User: What surface of the DUF2023 domain-containing protein from a Bacteroidales bacterium does this nanobody cover?

Target: MTYKQHSDADFKVFVHHIYEYQKGLRNLVLHTMSATAKEEVVGYLLRKKIAFHINEVSKNRINVFFGDVRCVNIVKSFNFSSLTHLTDEQDFILGIMLGYDQRLQCERFLKRKSMFTVRQQDESIHKICV

Starting nanobody: QVQLVESGGGLVQTGGSLRLSCAASGRTSNVYLMGWFRQAPGKEREFVSSILLYLSETFYANSVKGRFTISRDNAKNTVYLQMNSLKAEDTAVYYCAALENVYDNLFRPSNVDYWGQGTQVTVSS

Advisor: It covers a helix face running from target K38 to R47, the neighboring strand around F52 and I54, and a second helix bearing V69 and K76. The middle is largely hydrophobic, with charged residues at the rim. Numbering is sequential along each chain, not by an antibody scheme. All structures and binding changes here are computed, and none is confirmed by measurement.

User: What does Y32N/Y103L/D104G do to the nanobody?

Advisor: It is predicted to be severely damaging. Binder Y32 originally rests against target V42 and F52, and Y103 against A51 and V69, while D104 has no steady partner. Losing both rings may cost hydrophobic coverage, but the variant cannot be placed reliably, so its contacts are unknown.

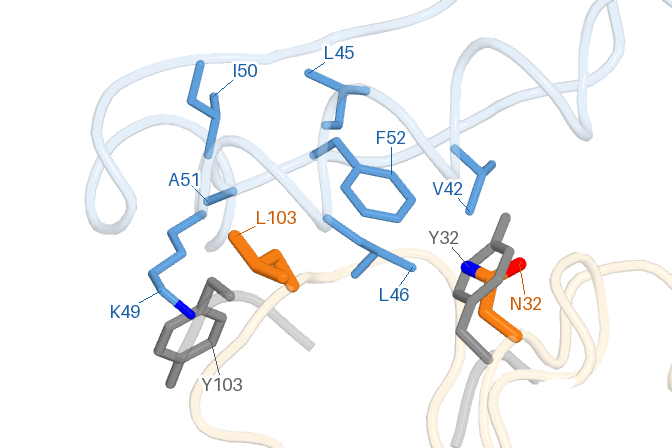
Y103L and Y32N near target V42, A51 and F52, with old side chains gray, new ones orange and target residues blue. These views use one predicted model apiece and draw its polar contacts as dashes; the text counts only contacts that most of the models share.

User: How about L55Y/N101W/Y103L/N105D?

Advisor: Predicted affinity decreases. In the incumbent, still the starting design, binder L55 lies along target G43, L46 and R47, and N101 hydrogen-bonds to target K76. Larger rings might crowd these spots, though no dependable pose shows it.

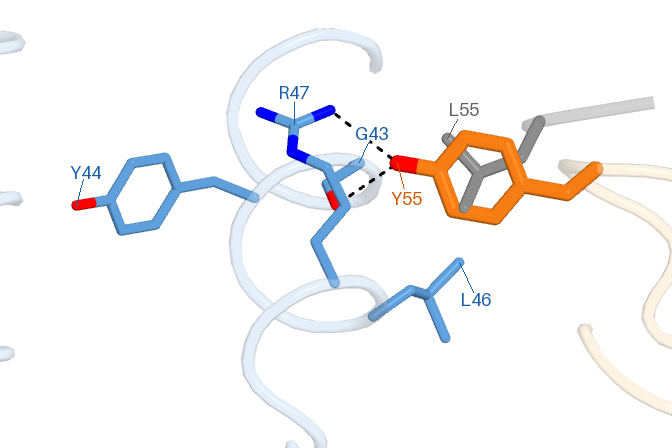
L55Y beside target G43, L46 and R47.

User: And L55W/Y103S/N105Y?

Advisor: This is expected to hurt badly, and the placement is again uncertain. Target G43 has no side chain, so binder L55 can sit close to the helix, where tryptophan may not fit. The mutations at 103 and 105 could also contribute.

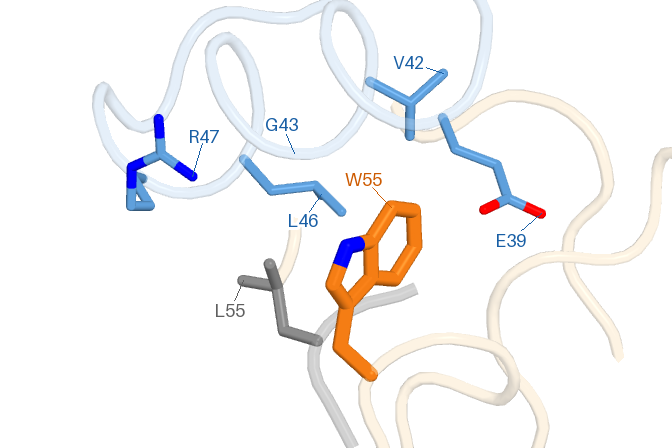
L55W with target G43, L46 and R47.

User: What happens with L33I/N101L/Y103S/N105G?

Advisor: The set is predicted to be tolerated, with no clear change. Binder 101 trades its hydrogen bond to target K76 for nonpolar contact with A51, while serine at 103 keeps target V69 but loses A51. Binder G105 only grazes target K49, and 33 still has no steady contact. Gains and losses may cancel, and the incumbent stays.

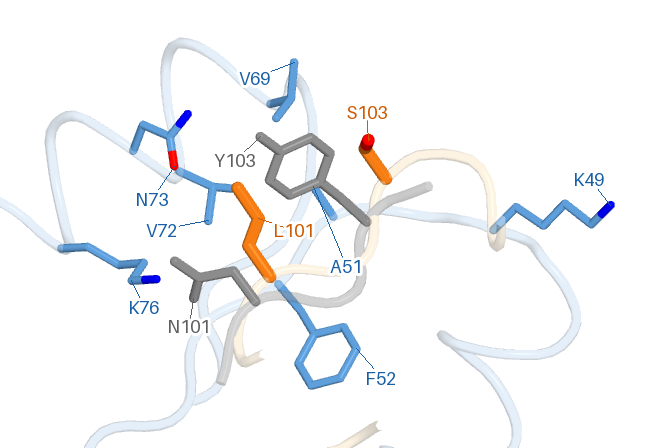
N101L and Y103S near target A51, V69 and K76.

User: What about L52I/Y54S/L55M/Y103W?

Advisor: Predicted affinity falls steeply. Binder L52, Y54 and L55 in CDR2 together cover the target helix from E39 to R47, and all are altered while 103 grows. Serine cannot replace the broad ring at 54, a plausible cost, but no trustworthy pose emerges.

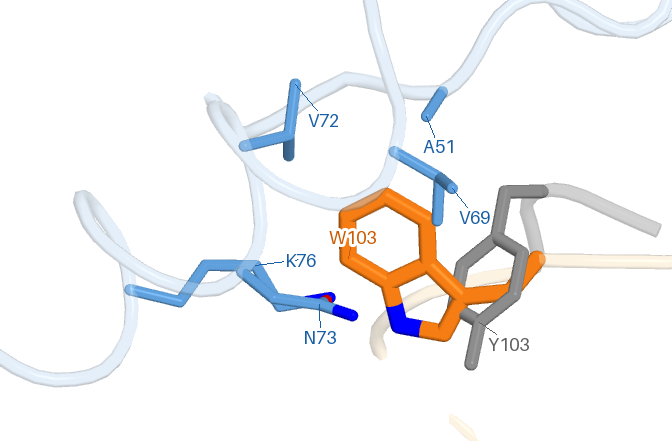
Y103W laid onto the earlier design's pose, near target A51 and V69.

User: How does S29H/N30R/Y54F fare?

Advisor: It is expected to reduce affinity greatly. In CDR1, binder S29 hydrogen-bonds to target E56 and, through backbone, K38, while N30 bonds to the backbone of target I54. Larger residues may spoil these short links, and binder 54 also loses its hydroxyl. The new contacts are unresolved.

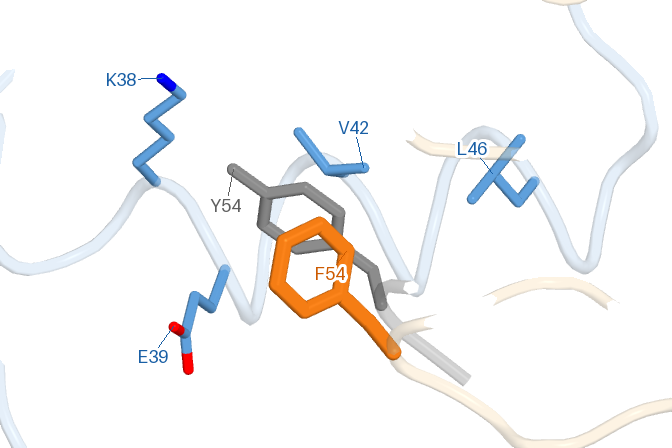
Y54F next to target K38, E39 and V42.

User: And N30S/Y32S/Y54D?

Advisor: This round is predicted to be damaging, with no reliable placement. It shortens binder N30 and removes both rings that touch target V42. Aspartate at binder 54 would also lie near target E39, where like charges could repel.

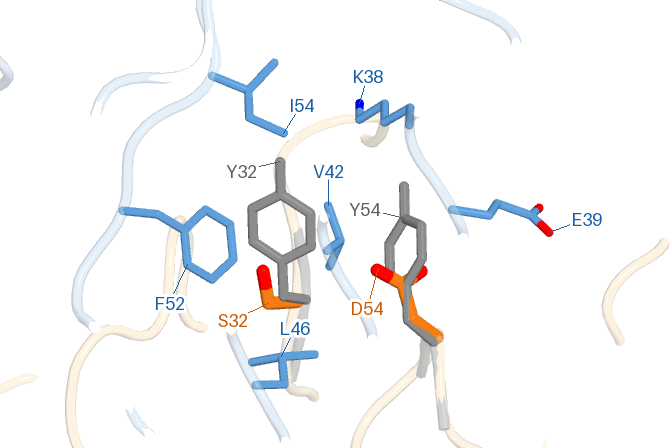
Y32S and Y54D laid onto the earlier design's pose, near target E39, V42 and F52.

User: What does S29I/Y32W/N105F do?

Advisor: Predicted affinity increases greatly, making this the incumbent. Binder I29 gives up serine's hydrogen bonds to nestle against target I54 and E56. W32 keeps target F52 and exchanges V42 for L46. At binder 105 in CDR3, where asparagine only brushed the target, phenylalanine leans on L46, K49 and I50.

The pose shifts too: binder N30 and Y54 gain contacts, while L55 and V102 leave target L46 and N101 leaves target K76. Added hydrophobic burial probably helps, but no mutation can be credited alone.

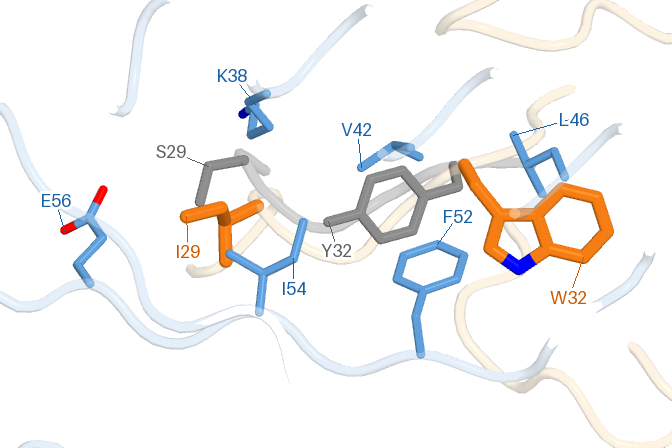
Y32W and S29I among target L46, F52, I54 and E56.

User: From there, what about W32N/S56D/N101M/Y103L?

Advisor: These are predicted to be advantageous and are carried forward as the new incumbent. Binder M101 reaches target A51 and V72, where asparagine had no steady contact. L103 settles against target I50, A51 and V69, whereas tyrosine lay against N73. Flexible aliphatic chains seem to suit this nonpolar patch.

Binder N32 keeps target F52 but loses L46, and D56 has no steady partner. Elsewhere, binder Y54 and the I29 backbone gain hydrogen bonds to target K38, and L55 regains L46, while Y54 and V102 lose some nonpolar contacts. N32 and L103 also appeared in the unfavorable first round, so their value apparently depends on their surroundings.

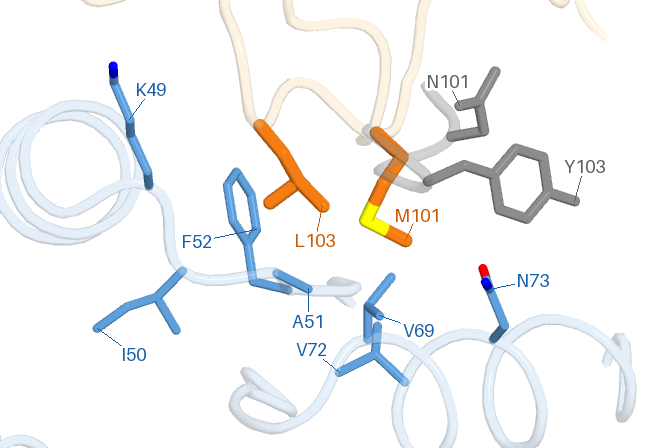
Y103L and N101M near target I50, A51, V69 and V72, with the old binder laid onto the new pose.

User: How does R27M/N30L/Y54H/D113S compare?

Advisor: A large drop in affinity is predicted. In the incumbent, binder R27 hydrogen-bonds to target N79, N30 to H53 and the I54 backbone, and Y54 to K38. Methionine and leucine side chains cannot make such bonds, and histidine has less reach than tyrosine. That may explain the drop, though the variant's pose is uncertain.

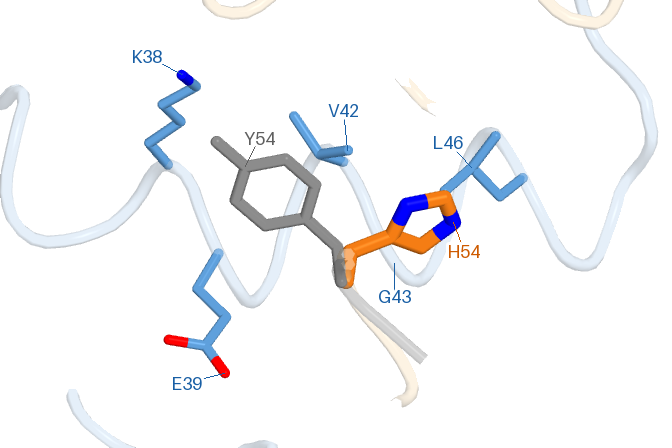
Y54H laid onto the earlier design's pose, beside target K38, E39 and V42.

User: And R27S/E100Q/L103Y?

Advisor: This is expected to hurt considerably. Glutamine removes the charge behind binder E100's salt bridge with target K76, serine probably cannot reach target N79, and tyrosine adds bulk at 103. With no credible pose, these remain possible causes.

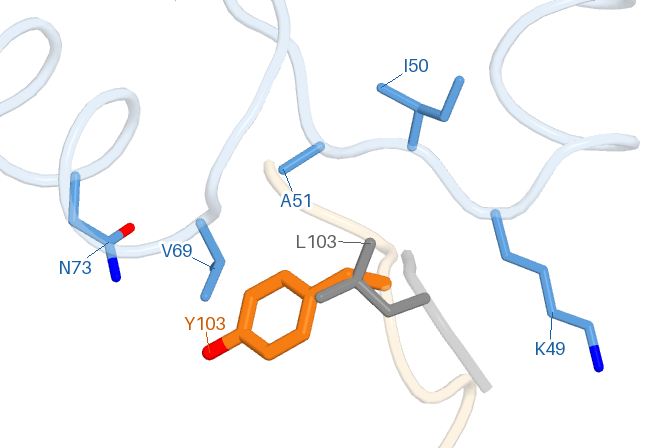
L103Y near target I50, A51 and V69.

User: What comes of N30T/N32V/Y54L?

Advisor: Predicted affinity decreases sharply, and the new contacts cannot be established. Threonine may not match binder N30's bonds to the target strand, and leucine lacks Y54's hydroxyl for target K38. The effect of valine beside target F52 cannot be separated out.

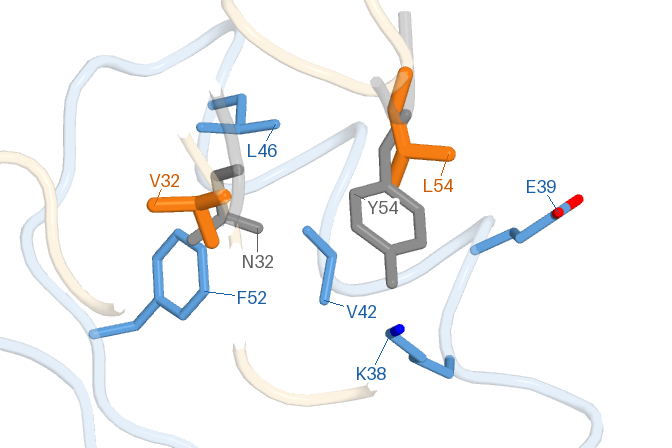
Y54L and N32V with target K38, V42 and F52.

User: What about L99M/M101N/L103Y/F105D?

Advisor: The combination is predicted to be strongly damaging. Binder N101 merely skims target V69, giving up methionine's hold on A51 and V72. Y103 touches target K49, I50, A51 and F52 but leaves V69. D105 loses phenylalanine's contact with target K49, forming no steady salt bridge despite its charge. Binder 99 still has no steady partner, and I29 loses target E56. Reduced hydrophobic contact from CDR3 is a likely reason.

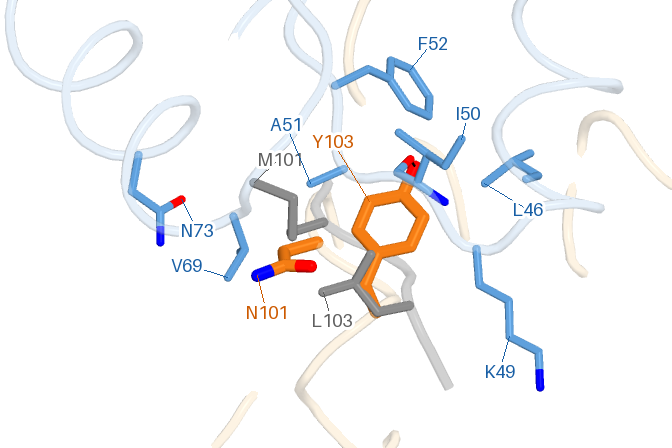
L103Y and M101N among target K49, A51, F52 and V69.

User: How does I29P/E100D/V102I do?

Advisor: It is expected to reduce affinity substantially. Proline constrains the binder backbone that bonds to target K38, and aspartate may be too short to reach target K76. Binder V102 has only a glancing contact with target L46. No reliable pose tests these ideas.

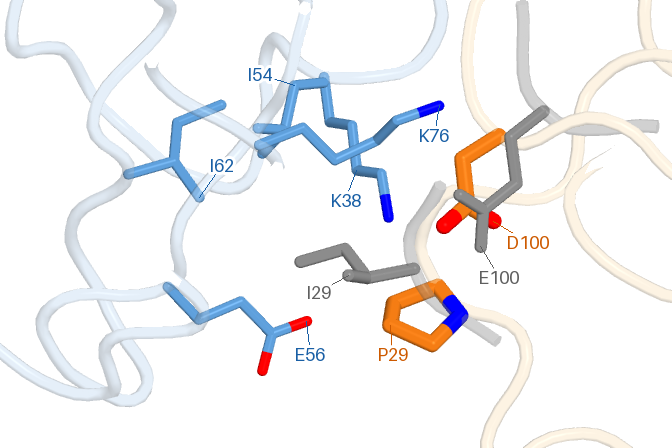
I29P and E100D near target K38, I54, E56 and K76.

User: And I29A/N30Q/D113V?

Advisor: Affinity is predicted to fall markedly. Alanine offers less surface to target I54 and E56, and glutamine's extra carbon could misalign binder 30's hydrogen bonds. Binder D113 is only marginally in touch with target K76, so CDR1 is the likelier cause, although the placement is unclear.

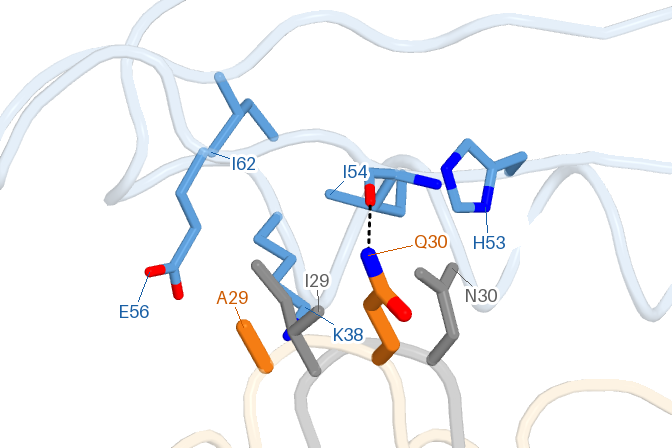
I29A and N30Q beside target H53, I54 and E56.

User: What does R27Q/I29K/M101V/L103W do?

Advisor: It is expected to hurt severely, and its pose is unresolved. Binder 27 may lose target N79, and lysine at 29 brings positive charge near target K38. Valine shortens 101 while tryptophan enlarges 103, possibly spoiling the fit around target A51.

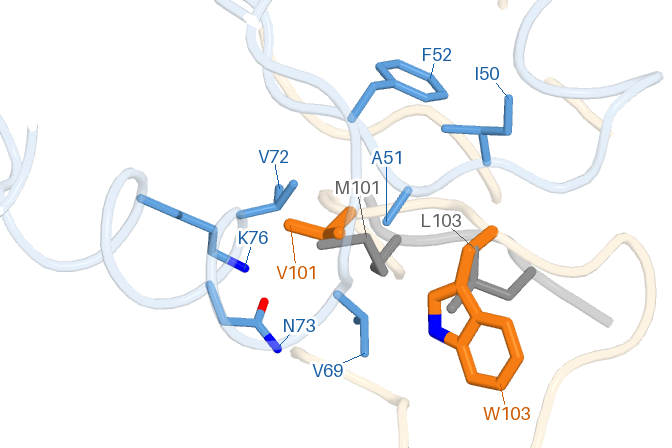
M101V and L103W near target A51, V69 and V72.

User: Which design is best overall?

Advisor: The incumbent from round nine, which carries S29I/Y32N/S56D/N101M/Y103L/N105F relative to the start. Its predicted affinity is much higher, and its modelled interface is moderately confident.

Final nanobody: QVQLVESGGGLVQTGGSLRLSCAASGRTINVNLMGWFRQAPGKEREFVSSILLYLDETFYANSVKGRFTISRDNAKNTVYLQMNSLKAEDTAVYYCAALEMVLDFLFRPSNVDYWGQGTQVTVSS

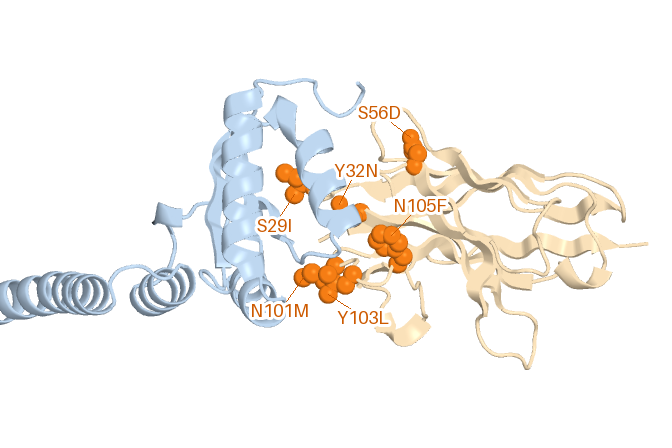
The whole final complex, with the target pale blue, the binder pale orange and side chains that differ from the start as orange spheres.

User: What does this target want from a binder?

Advisor: The predictions favor hydrophobic coverage with polar anchors around it. That means isoleucine at binder 29 against target I54, leucine at 55 along the helix, methionine and leucine at 101 and 103 around target A51, and phenylalanine at 105 against target K49. Binder 32 meets target F52 and can be large or small depending on context.

The favored anchors are binder R27 to target N79, N30 to the H53 and I54 strand, Y54 to K38, and E100 to target K76. The nanobody's own framework K76 also forms a salt bridge with target E39.

The predictions argue against replacing binder N30 or Y54, shortening or neutralizing E100, putting large rings at 55, or making 101 and 105 polar together. Because every round combines mutations, these preferences are inferences, and no position is tested alone.